Mutations in a minibinder designed against an Actinoallomurus universal stress protein

Target, a universal stress protein from Actinoallomurus (possibly a single domain): MTGDAPSNGEPAPILVGIDESPARTAALRWAVDQARRQGSRLRVVHAWELGPGEAAVLSHDEREQRRKAVVAGCRASIEEVLSRCAPDVAADIEILEGPAGPVLVELARNASLLVLATHDRPGRRRLTAQSVGHYCLSYASCPVVMVPGKPPDDEPPAPES

Starting minibinder, 83 residues: MKKKVFEVRFPSDDNTVIYLKAEQYEEGDELSIFFPGRDGSNPLVKFRIVKEGDELVLEIIEADPGVEDEDDIEVKVYDLDDL

Backbone model:
């Protein structure tokens, strides 16, 4: 069975997997709206790992220092977005070390929906075989939503960038 | 290929895409998704899995008024390898 299966009938949460890209705001907004309508909790997950080059050169102390920095920065950023768009939605923030695809797929086993933040690029209309989205589509047991960082049509003129 | 994916595009945000794996569903299954509306609402869209020829497709069977009156929801089927 699941490792922490609830026995009290809680609704399955909406899982949001984000990276540190600008697209995370749009994905969080989408997931919050969905969670509000479903009455579900939101689980916001950022999975990260050192690149192969960094892993080869960082000491254990440097790795711990990097982990703490990643956790602190990511949590603050996510909290900022949630405070603007979801003061009324119960959300848990988890910053986990590990490859994003496998981490998200495992968590998705207990989720009603997996929402992914993707980079919004003109040339990135499709997932690549190496992308987190493609991995999650291949293995997740719940529906997967891909949200790029494009703002809605009626937003004010976008800031420079 | 057996790894078909439904691609559902949102009327209010042409970059937001929902991917649903066809293998997780059978003909006759129904699913509901709340879409973000342009006016801040979250209209409901209900789909049914139907079979057209040898392929499964999504059919919209219920939608809140803000979805069907003003915008088209586009549903397409792709092989997972094409995404």
């Amino acid at each position: 069975m699941t490792g922490d299966a609830p026995s009290n009938g809680e609704p399955a949460p909406i899982l949001v997997g984000i990276d540190e890209s600008p697209a995370r705001t749009a994905a969080l907004r989408w997931a919050v709206d969905q969670a509000r309508r479903q009455g579900s909790r939101l689980r916001v997950v950022h999975a990260w790992e050192l690149g192969p080059g960094e892993a080869a050169v960082l000491s254990h102390d440097e790795r711990e220092q990097r982990r703490k920095a990643v956790v602190a920065g990511c949590r603050a950023s996510i909290e900022e977005v949630l405070s603007r768009c979801a003061p009324d939605v119960a959300a848990d923030i988890e910053i986990l070390e590990g490859p994003a695809g496998p981490v998200l797929v495992e968590l998705a086993r207990n989720a009603s929906l997996l929402v992914l933040a993707t980079h919004d690029r003109p040339g990135r209309r499709r997932l690549t075989a190496q992308s987190v989205g493609h991995y999650c589509l291949s293995y997740a047991s719940c529906p997967v939503v891909m949200v790029p960082g494009k703002p809605p049509d009626d937003e004010p003129p976008a800031p420079e960038s | 290929m057996k790894k078909k994916v439904f691609e559902v595009r949102f009327p209010s945000d042409d970059n937001t895409v929902i991917y649903l794996k066809a293998e997780q569903y059978e003909e006759g299954d129904e699913l509901s998704i709340f879409f973000p509306g342009r006016d801040g609402s979250n209209p409901l869209v209900k789909f049914r899995i139907v079979k057209e020829g040898d392929e499964l497709v999504l059919e919209i069977i219920e939608a809140d008024p803000g979805v069907e009156d003003e915008d088209d929801i586009e549903v397409k089927v792709y092989d997972l390898d094409d995404l």

The site centred on a target strand, Val144 to Pro148, which paired with the binder's second strand through backbone hydrogen bonds. Beside it lay one target helix bearing Leu137 and Ser138 and another bearing Trp30, Gln34 and Arg37. All structures and effects were computed by prediction, and none was measured. Each design was made from, and compared with, the best so far, called the template.

Design 1. Val17Ile altered a strand residue whose backbone bonded to target Met146, and Asn42Ser a loop residue that lay against target Asp33 and Arg37, its backbone bonding to the latter. Predicted affinity rose, and this became the template. Ile17 kept the strand pairing, while Ser42 left Asp33 but still touched and hydrogen-bonded to Arg37. A small polar residue may suit that arginine, although neither mutation could be credited alone.

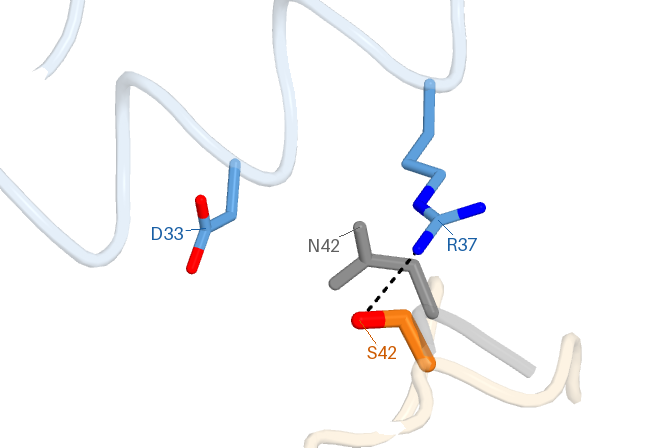
Asn42Ser beside target Asp33 and Arg37, with the old side chain gray, the new one orange and target residues blue. Throughout, dashed lines are the polar contacts of just the one model drawn; the description keeps to bonds found in a majority of the models.

Design 2. Tyr25Phe, Ser32Gly, Leu80Met and Leu83Tyr were combined. Leu80 had rested on target Leu137 and Ser138, Tyr25 and Leu83 had only grazed the target, and Ser32 had no lasting contact. The design was predicted to bind more weakly. It could not be placed reliably on the target, so the cause remained open.

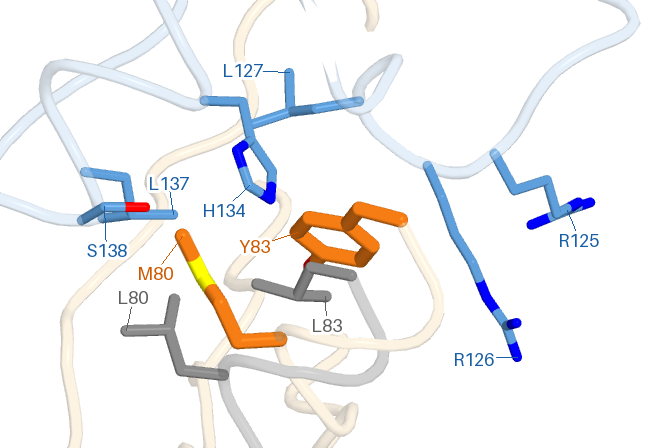
Leu83Tyr and Leu80Met, with target Arg125 to Leu127, His134, Leu137 and Ser138.

Design 3. The mutations were Ile17Thr, Ile33Ser, Phe34Leu and Leu83Lys. Ile17 had paired with target Met146 and Phe34 had leaned on target Arg37, while Ile33 and Leu83 made little or no contact. Predicted affinity was lower. Thr17 preserved the pairing, but binder Leu34 met target Gln34 instead of Arg37. Losing an aromatic ring against arginine, or making the strand residue at 33 polar, may have contributed.

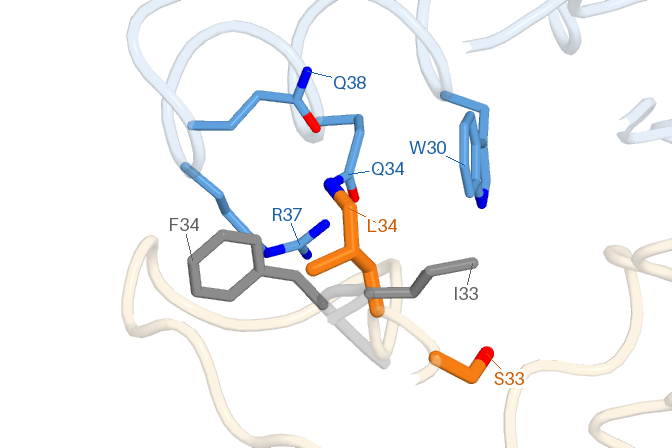
Phe34Leu and Ile33Ser, with target Trp30, Gln34, Arg37 and Gln38.

Design 4. Glu74Gln and Lys76Asp changed two residues of the binder's sixth strand, neither in regular contact with the target. They were predicted to be tolerated, with little net effect, and the template was retained. The new side chains also stayed clear of the target, which probably explained the indifference.

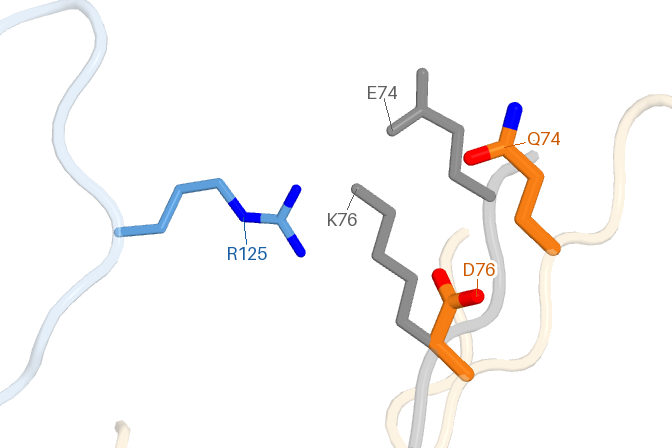
Lys76Asp and Glu74Gln, with target Arg125.

Design 5. Lys3Arg, Asp13Tyr, Gln24Leu and Asp81Glu all fell in loops, where only Gln24 had a steady partner, target Ser141. The combination was predicted to be advantageous and became the template. Leu24 stayed against Ser141, the other new residues remained out of contact, and binder Lys21 gained a hydrogen bond to the backbone of target Leu137. Leucine may have fitted the target loop better, but its share was not isolated.

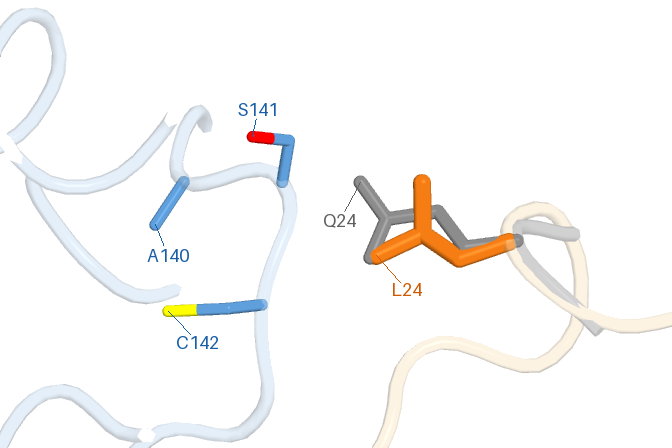
Gln24Leu beside target Ala140, Ser141 and Cys142.

Design 6. Leu80Ile replaced the leucine lying on target Leu137 and Ser138 with its isomer. Predicted affinity fell. Ile80 formed a backbone hydrogen bond to target His134 but no longer covered either former partner. Isoleucine branches closer to the backbone, so shape, and not hydrophobicity alone, appeared to matter here.

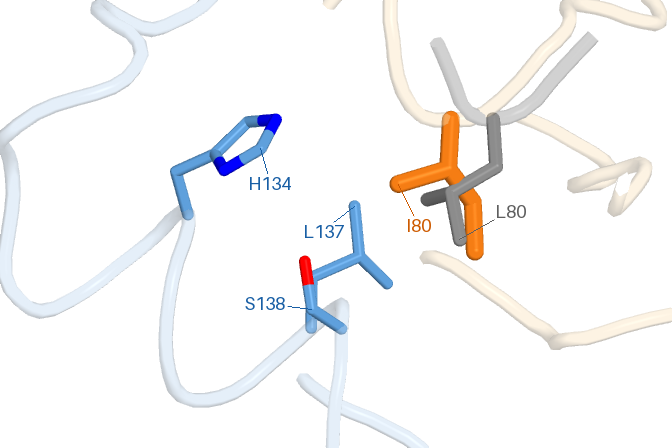
Leu80Ile beside target His134, Leu137 and Ser138.

Design 7. Asp14Glu lengthened an acid that formed a salt bridge with target Lys150, and Glu81Tyr altered a loop residue without a target partner. This design was expected to be a weaker binder. Glu14 merely brushed target Pro148 and Lys150, and Tyr81 found no partner. The lost salt bridge was a plausible cause, suggesting that the acid's length mattered as well as its charge.

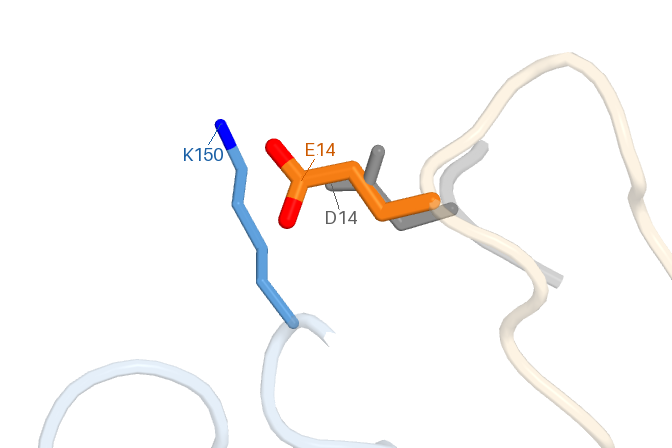
Asp14Glu beside target Lys150.

Design 8. Asn15Glu changed a residue at the fringe of target Met146 and Pro148, and Leu24Lys the one resting on target Ser141. Together they were predicted to be damaging. Lys24 still met Ser141, and Glu15 made only faint contacts. Binder Tyr78 reached target Arg125, but Phe34 and Ser42 both lost hold of target Arg37, perhaps through a shift of the whole binder.

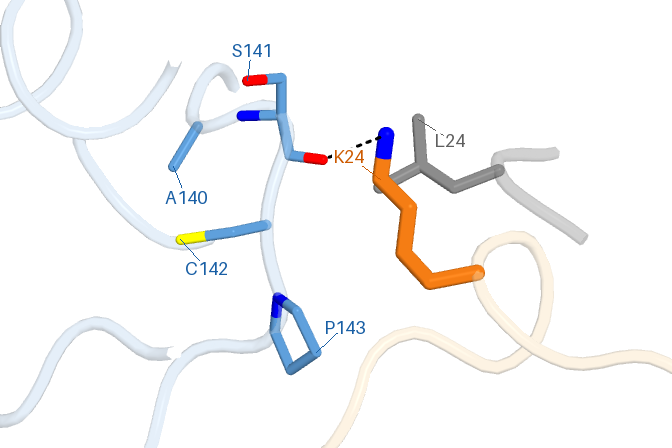
Leu24Lys beside target Ala140 to Pro143.

Design 9. Lys21Pro removed a side chain that touched target Leu137 and hydrogen-bonded to the backbone of Leu137, Ser138 and Ala140. The result was a lower predicted affinity. Pro21 touched target Cys142 instead, binder Arg3 met target Ser138, and binder Arg9 came near the like-charged target Arg125. Proline lacks a backbone NH and may have distorted the end of the pairing strand.

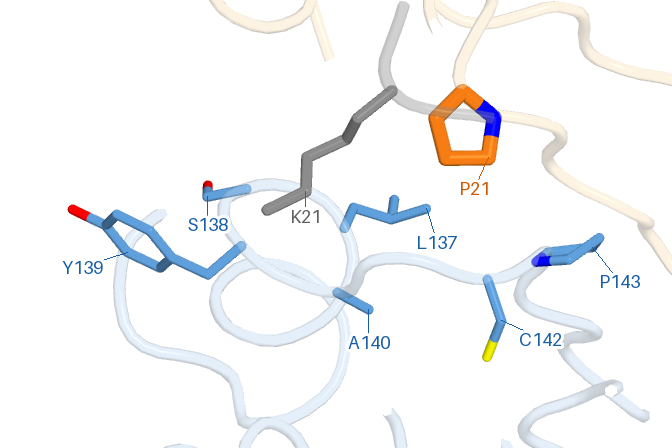
Lys21Pro beside target Leu137 to Ala140, Cys142 and Pro143.

Design 10. Tyr19Arg replaced a ring that lay across target Leu137 and Met146, at a position whose backbone paired with target Val144. Predicted affinity fell sharply. Arg19 kept the pairing and the Leu137 contact but lost Met146. A charged group was probably a poor cover for this hydrophobic patch.

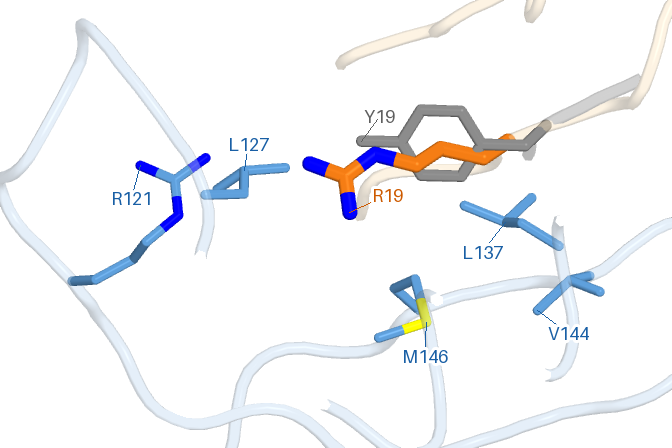
Tyr19Arg among target Arg121, Leu127, Leu137, Val144 and Met146.

Design 11. Ile18Phe enlarged the residue seated on target Val145, and Phe35Met changed one with no persistent target contact. The pair was predicted to bind more weakly than the template. Phe18 touched target Trp30 as well as Val145, and Met35 just reached Trp30, but binder Ser42 separated from target Arg37. The extra bulk at 18 may have pushed that helix away, though Met35 could equally have been responsible.

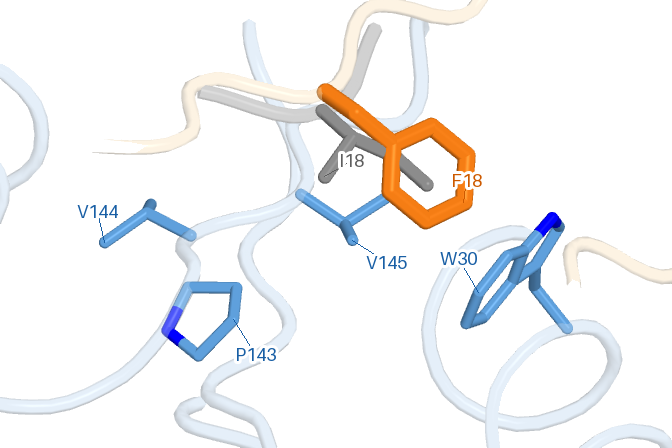
Ile18Phe beside target Trp30 and Pro143 to Val145.

Design 12. Tyr19Met put a flexible, nonpolar side chain in place of the ring spanning target Leu137 and Met146. Predicted affinity was lower, though less severely than with arginine. Met19 kept Leu137 and the Val144 pairing but likewise missed Met146, while binder Arg3 gained a bond to the backbone of target Ser138. The patch seemed to need the breadth of a ring, with charge an additional penalty.

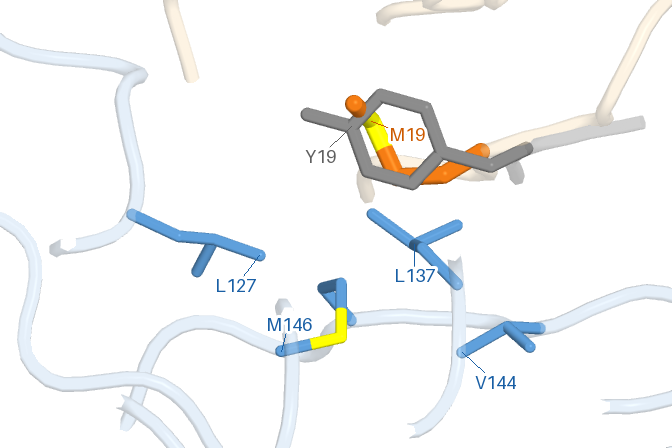
Tyr19Met among target Leu127, Leu137, Val144 and Met146.

Design 13. Ile17Thr was made alone, at the position whose backbone paired with target Met146. The design was predicted to bind more tightly and became the template. The pairing was unchanged, and binder Tyr78 gained a hydrogen bond to target Arg126. Threonine retains the branching that suits a strand, but the local contacts did not explain the gain. The result suggested that the other mutations had caused the loss in design 3.

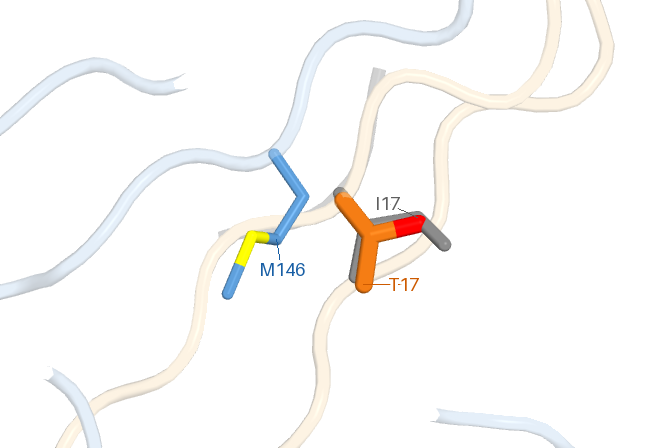
Ile17Thr beside target Met146.

Design 14. Lys21Leu replaced the lysine that hydrogen-bonded to the backbone of target Leu137, Ser138 and Ala140. Predicted affinity rose, and the mutation was carried forward. Leu21 only skimmed those residues, and binder Leu83 lost a contact with Leu137, so no new contact accounted for the gain. The lysine's bonds may not have repaid the cost of partly burying its charge, and leucine, unlike proline, would leave the strand intact.

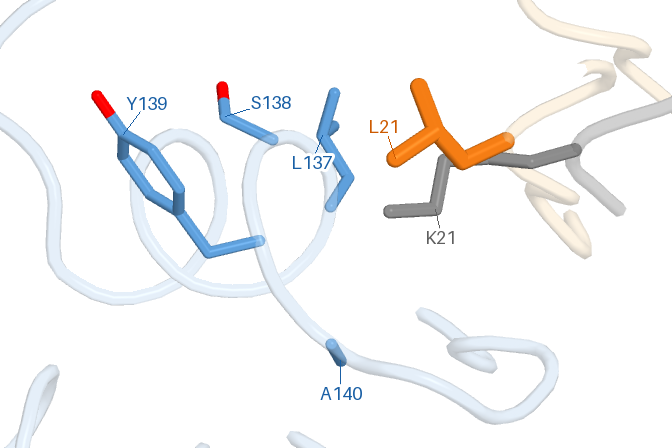
Lys21Leu beside target Leu137 to Ala140.

Design 15. Asn15Asp placed a negative charge where asparagine had lightly touched target Met146 and Pro148. Predicted affinity was essentially unchanged, and the template stood. Aspartate made the same slight contacts, consistent with a peripheral position.

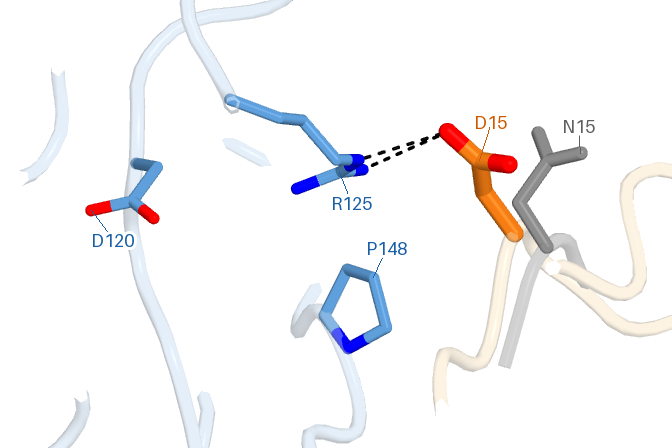
Asn15Asp, with target Asp120, Arg125 and Pro148.

Design 16. Thr16Asn, Ser42Gly, Leu80Ile and Leu83Val were combined. Thr16 had rested on target Trp30, Ser42 on Arg37 and Leu80 on Ser138, whereas Leu83 was marginal. The design was expected to be a much weaker binder. No dependable complex emerged, so new contacts could not be read. Leu80Ile had already been unfavorable alone, and disturbing several contact points at once may have compounded the loss.

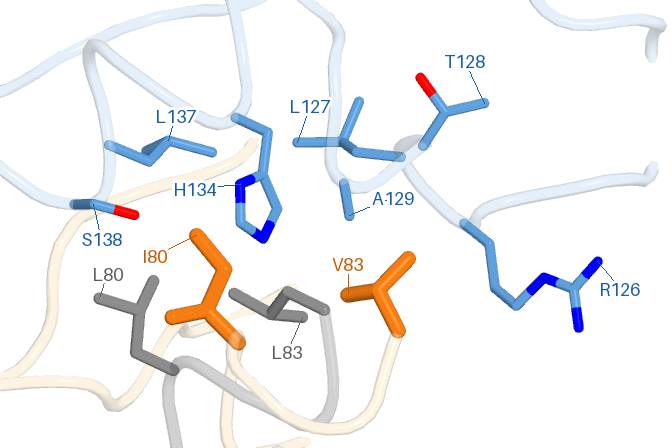
Leu83Val and Leu80Ile, with target Arg126 to Ala129, His134, Leu137 and Ser138.

Design 14 was the best overall, with a confidently modelled interface and a predicted affinity far above that of the start. It carried Lys3Arg, Asp13Tyr, Val17Thr, Lys21Leu, Gln24Leu, Asn42Ser and Asp81Glu.

Final minibinder: MKRKVFEVRFPSYDNTTIYLLAELYEEGDELSIFFPGRDGSSPLVKFRIVKEGDELVLEIIEADPGVEDEDDIEVKVYDLEDL

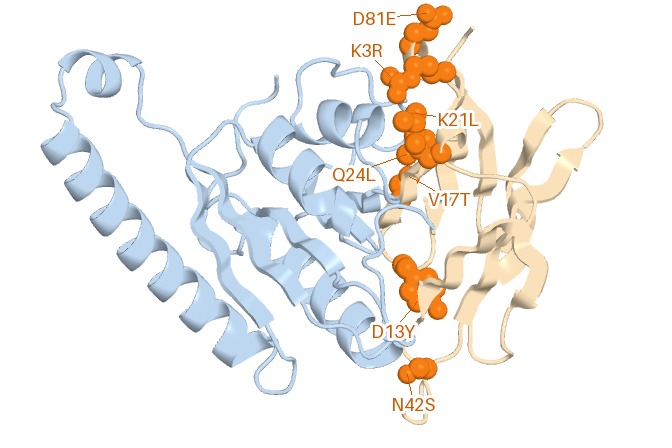
The final complex, with the target pale blue, the binder pale orange and side chains that differ from the start as orange spheres.

For this target, the predictions favored a binder strand paired with target Val144 and Met146 through positions 19 and 17. Along it, they favored tyrosine at 19 to span target Leu137 and Met146, threonine over isoleucine at 17, and leucine over lysine at 21, while Ile18 and Leu20 covered target Val145 and Pro143. To one side, Leu80 suited target Ser138 better than isoleucine did. Less certainly, because they were mutated only in groups, the predictions favored Phe34 and Ser42 against target Arg37, Thr16 on Trp30, Leu24 on Ser141 and the short acid Asp14 for Lys150. They argued against a charged or flexible replacement for the ring at 19, proline at 21, and combinations that loosened the hold on target Arg37.